Client: This site on an aphid (Aphidomorpha) RNA-directed DNA polymerase, possibly a single domain of it, mixes acidic side chains and exposed backbone with greasy, proline-rich loops. How can one small binder satisfy both kinds of chemistry?

The target is: MDIYISINFHSHLDNICCKALKMLGFIKRICNEFKLTSSIKTLYCAYVRSILEYGAVVWDPSTSCGKDQIERVQRKFLNYVAFILSIDHPPHDYTPILNKLGISSLVDRRKDANLKFLRLLIDGCIDSPVLLSMINFKVPFSAVRQIYPFFIPKCNTNYSENQPILRMMRMANSDPSFL

My starting minibinder is: MPFPGASLEEIIEAMKELAKELGGEDAKRIRRIVRFYKRYERRGEADEANLNYLRYMLYIFQLRRRARQ

Consultant: Every structure and binding effect here is a computer prediction, with nothing measured. The binder's second helix faces target D123 and D127, while its third lies along target L132, F137 and the loop around P140. Below, numbers under 70 are binder residues and those over 120 are the target's.

Client: With the start as the reference, what do P2->A, I33->W and E45->Q do?

Consultant: The modelled interface deteriorates sharply, and no reliable placement emerges. In the reference, P2 rests on target F141, I33 lies against D123 and E45 grazes P129. Tryptophan may be too bulky there, but any of the changes could be responsible.

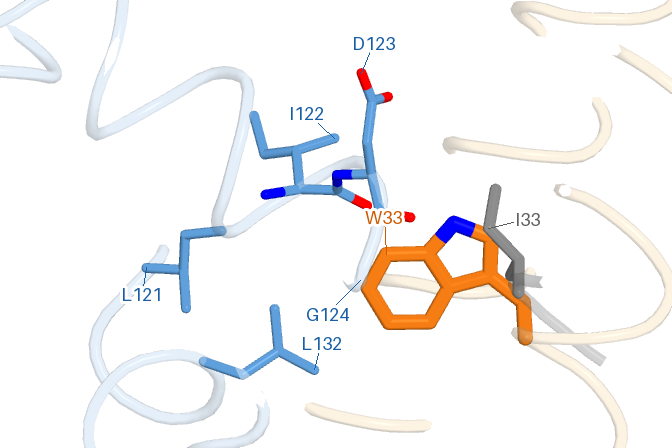
I33->W near target I122, D123 and G124, with the old side chain gray, the new one orange and target residues blue. The close-ups each come from a single predicted structure, whose polar contacts are dashed; the text counts only contacts that most of the models share.

Client: And I60->V, in the third helix?

Consultant: Predicted binding is about the same. Isoleucine only brushes target L179, so shortening it probably gives up little. We keep the reference.

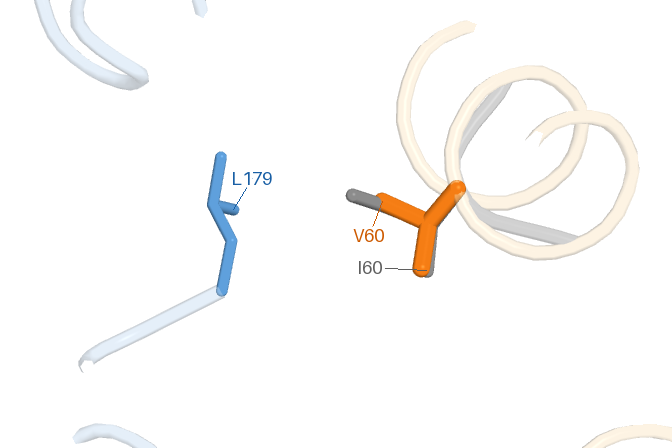
I60->V beside target L179.

Client: What about F36->I, N52->I and Y59->D?

Consultant: They are expected to hurt badly, leaving the binding mode uncertain. F36 had covered target G124, D127 and L132, while N52 skimmed F137 and V139. Y59 had lain on P140 and A143 and hydrogen-bonded to the V144 backbone. Putting a charge on that nonpolar patch could be costly, though this round cannot single it out.

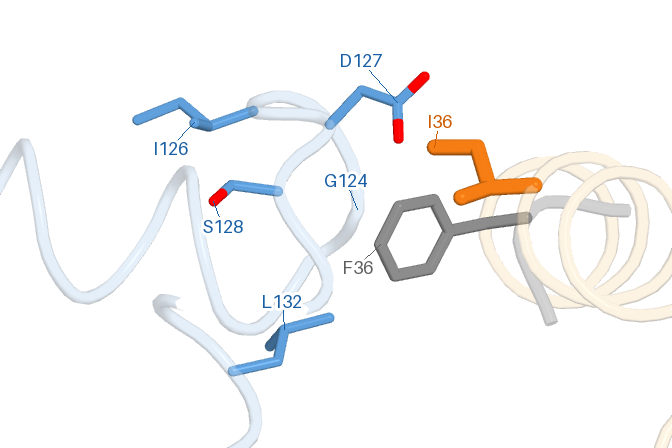
F36->I near target G124, D127 and L132.

Client: How do Y40->Q, Y59->V and L63->F fare?

Consultant: They are predicted to weaken binding greatly, again without a trustworthy arrangement. Gone are the Y59 ring and the Y40 ring, which sat on target P129 with a hydrogen bond to the S128 backbone. Aromatic faces suit proline, so both losses may matter. L63 was only at the fringe, near A143 to R145.

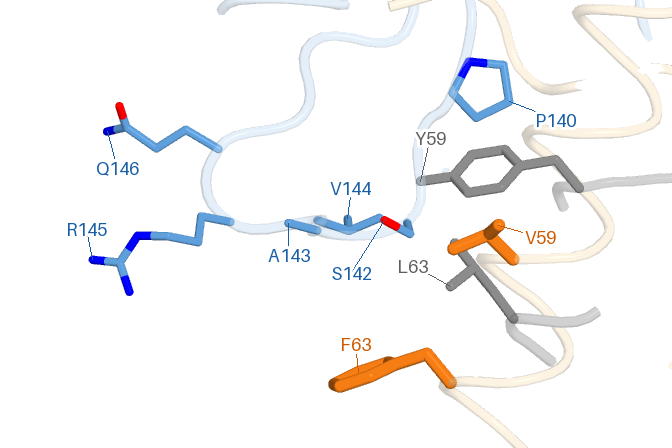
Y59->V and L63->F by target P140, A143, V144 and R145.

Client: Suppose we make only Y59->M?

Consultant: The modelled interface deteriorates, and the binder has no dependable position. Methionine is hydrophobic but lacks a flat ring to lay on target P140 and a hydroxyl for hydrogen bonding. Greasiness alone seems insufficient here.

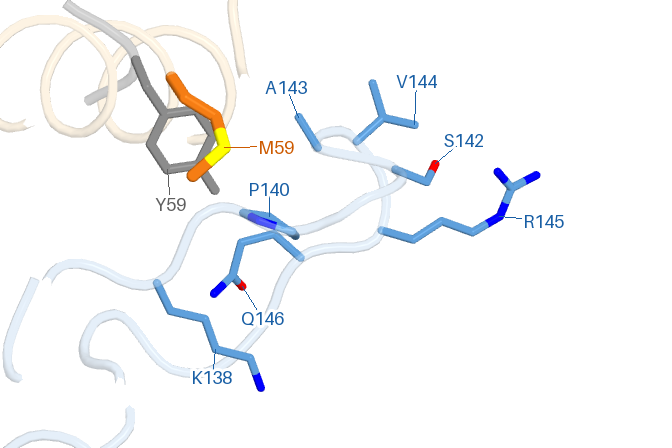
Y59->M near target P140, A143 and V144.

Client: What comes of A49->N with N50->A, early in the third helix?

Consultant: This pair is expected to help, and becomes the reference. A49 had no lasting contact, whereas N49 lightly reaches target L132, S133, I135 and F137. Position 50 gives up a faint touch on L132. Further along, Y56 gains a hydrogen bond to the P149 backbone, Y59 meets V139 and I60 meets L179, although R32 and Y40 lose backbone bonds and R55 leaves V139. The helix may be settling differently, but neither change can take sole credit.

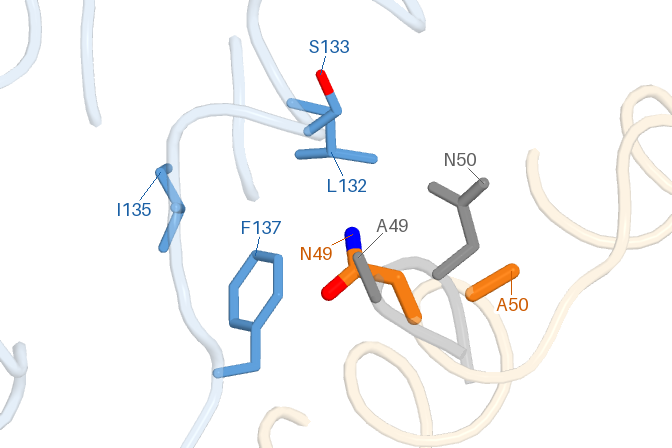
A49->N and N50->A beside target L132, S133, I135 and F137.

Client: From there, N49->W and R64->F?

Consultant: Binding is predicted to weaken. W49 leans on target L132 in place of asparagine's wider, lighter contacts. F64 rests against L179 but forfeits arginine's hydrogen bond to its backbone. The added nonpolar contact apparently does not repay the polar groups removed.

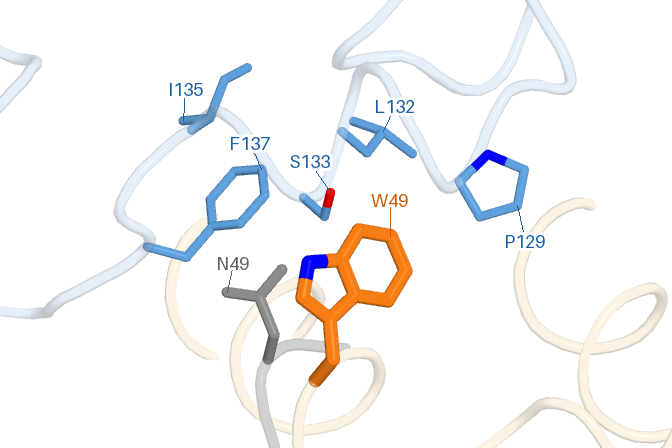
N49->W near target L132, S133, I135 and F137.

Client: What does F36->N do in the second helix?

Consultant: The modelled interface improves, so we carry it forward. Phenylalanine lay over target G124, D127 and L132; asparagine instead hydrogen-bonds to the G124 backbone. A small amide plausibly suits this exposed backbone better than a ring. R32 regains its bond to the D123 backbone, N49 bonds to that of S133, and R55 returns to V139. The losses include R43's salt bridge with D127 and Y56's bond to P149.

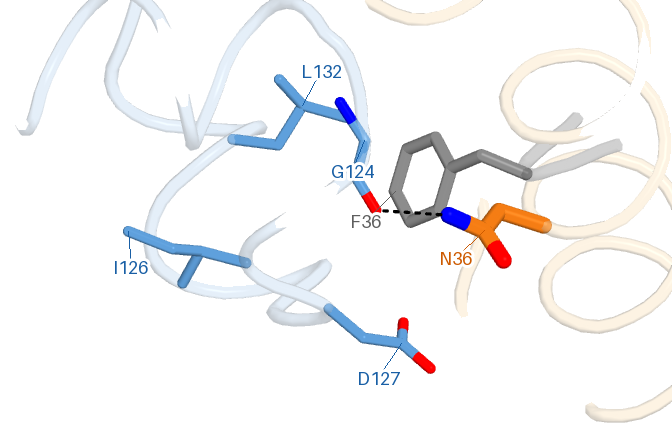
F36->N beside target G124, D127 and L132.

Client: And R32->I with N49->M?

Consultant: Expect these to hurt. I32 still touches target G124 but loses C125 and the hydrogen bond to the D123 backbone. M49 swaps the S133 backbone bond for contact with P129 and L132. Both remove hydrogen-bonding side chains, which may explain the result.

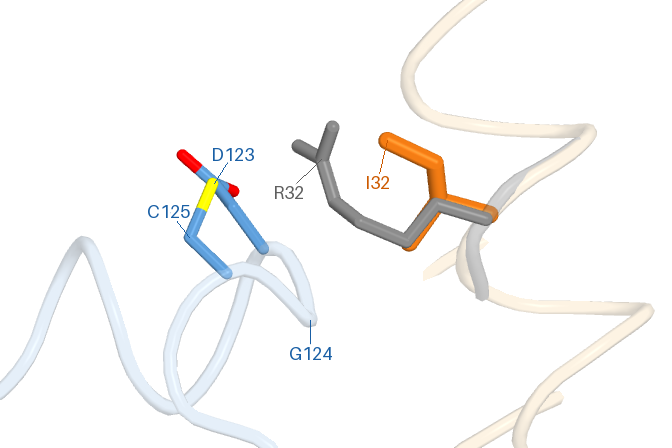
R32->I near target D123, G124 and C125.

Client: What about I60->V, L63->E and R68->Q, toward the C-terminus?

Consultant: The modelled interface is essentially unchanged, and the reference stands. Only a glancing contact between I60 and target L179 disappears. Positions 63 and 68 hold no steady contact before or after, which probably explains their tolerance.

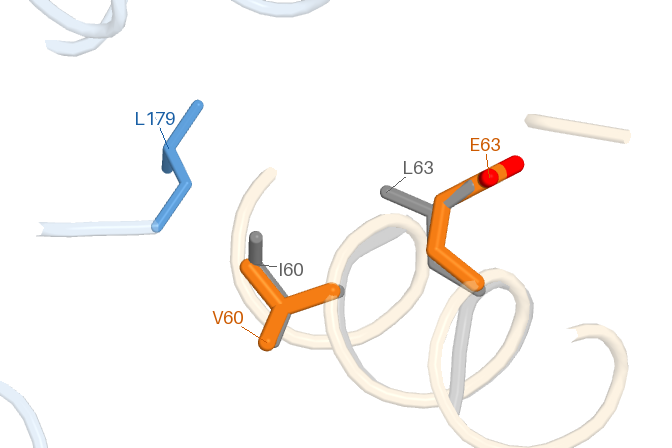
L63->E and I60->V, shown with target L179.

Client: How does F3->L do alongside Y59->M?

Consultant: The pair is predicted to weaken binding. Neither residue at position 3, in the opening loop, engages the target, and M59 sits on P140 as tyrosine did. The contacts do not explain the decline, though Y59->M was also unfavorable alone.

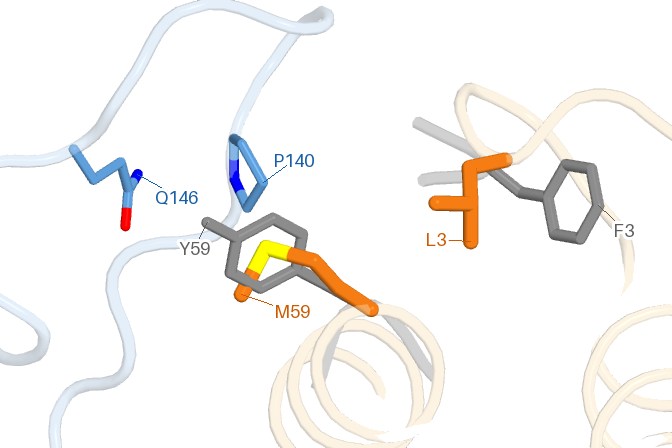
Y59->M and F3->L, shown with target P140 and Q146.

Client: And R32->I together with I33->M?

Consultant: Here the modelled interface deteriorates severely, even though Y56 picks up target K138 and V139. I32 again loses the D123 backbone bond and C125, while M33 keeps touching D123. Losing arginine's anchor while making its neighbor more flexible may loosen this helix.

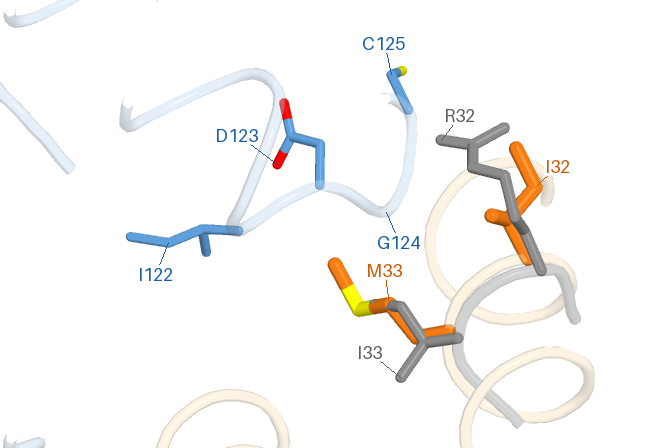
R32->I and I33->M near target D123, G124 and C125.

Client: What happens with F3->L, D47->S and Y53->A?

Consultant: They are predicted to strengthen binding, and all enter the reference. In the third helix, A53 retains target L132 and F137 but gives up tyrosine's packing and backbone bond at I122. Loop residue S47 meets S133, where aspartate had no steady contact, and L3 skims V139 to F141. N49 adds a bond to the I135 backbone, and A50 settles on L132. Removing bulk may let the helix sit closer, but the contributions cannot be separated.

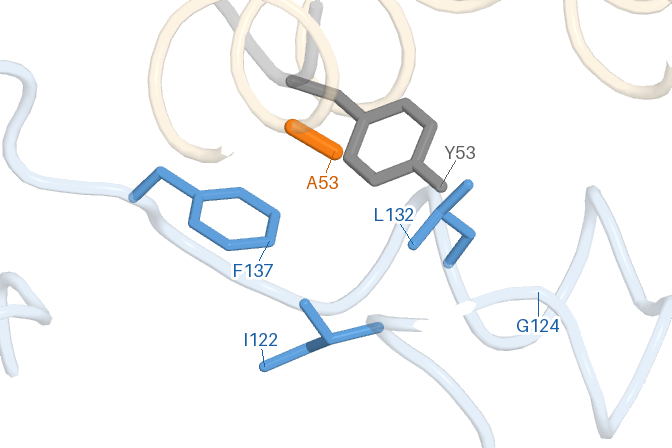
Y53->A beside target I122, L132 and F137.

Client: What of I33->H and N52->M?

Consultant: They are expected to hurt. H33 adds a hydrogen bond to the target D123 backbone, and R32 forms a salt bridge with D123. However, R32 leaves G124 and C125, and N36 loses its G124 bond. M52 touches F137 and V139 just as asparagine did. The new bonds may come at the expense of a better existing network.

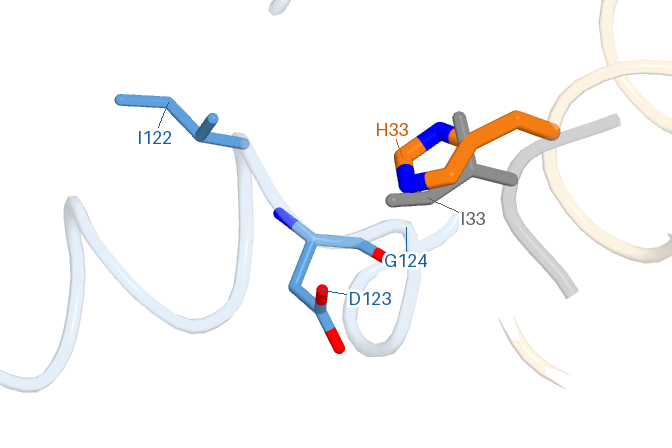
I33->H near target I122, D123 and G124.

Client: And G5->F, in the opening loop?

Consultant: It is expected to make little difference, so it is not kept. The ring reaches target F141, which glycine did not, while Y40 adds contact with D127 and Y59 with V144. Why these bring no benefit is unclear.

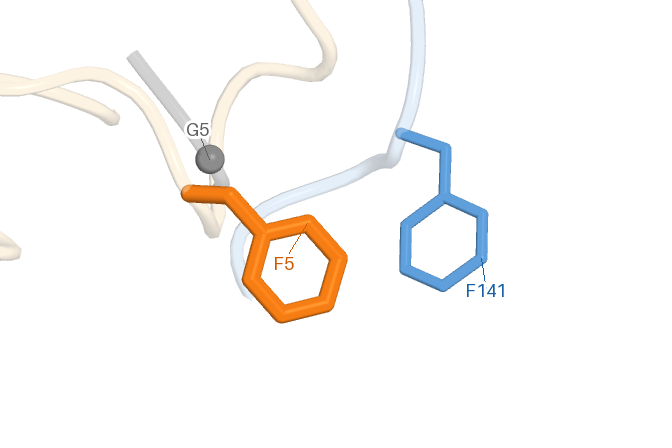
G5->F beside target F141.

Client: How about I33->M with L63->E?

Consultant: The modelled interface deteriorates. M33 still lies on target D123, and E63 drops a faint contact with A143. Elsewhere P4 leaves F141, N52 leaves V139 and Y59 leaves P140. L63->E was tolerated in an earlier combination, which casts suspicion on methionine, although the reference has since changed.

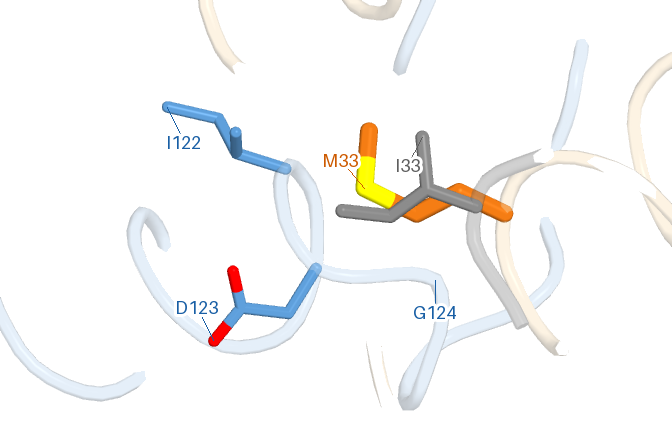
I33->M near target I122, D123 and G124.

Client: Which design comes out best overall?

Consultant: The one carrying F3->L, F36->N, D47->S, A49->N, N50->A and Y53->A. Its modelled interface is confidently placed and improves greatly on the start.

Its sequence is: MPLPGASLEEIIEAMKELAKELGGEDAKRIRRIVRNYKRYERRGEASENALNALRYMLYIFQLRRRARQ

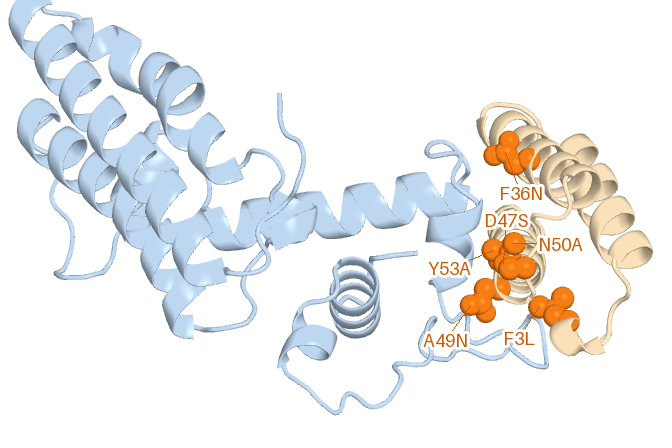
The whole final complex, with the target pale blue, the binder pale orange and side chains that differ from the start as orange spheres.

Client: So what does this target want from a binder?

Consultant: The predictions favor polar partners for its acids and exposed backbone. R29 and R39 pair with target D123 and D127, and Y40 bonds to D127 while covering P129. R32 and N36 bond to the backbone at D123 and G124, and N49 does so at S133 and I135. Next to D123, they favor keeping the compact, branched I33, although it is never changed alone.

On the nonpolar side, they favor tyrosine at 59 over P140 and A143. Y56, never varied, spans F137, P140, P149 and L179, with M57 on I122. The best design has small residues at 47, 50 and 53, facing S133, L132 and F137, though those changes came in groups.

They argue against replacing Y59, and against trading the hydrogen bonds at 32, 36 or 49 for greasy side chains. Changes at 5, 60 and 68 offer no predicted gain, so an extra contact is not enough reason to keep a change.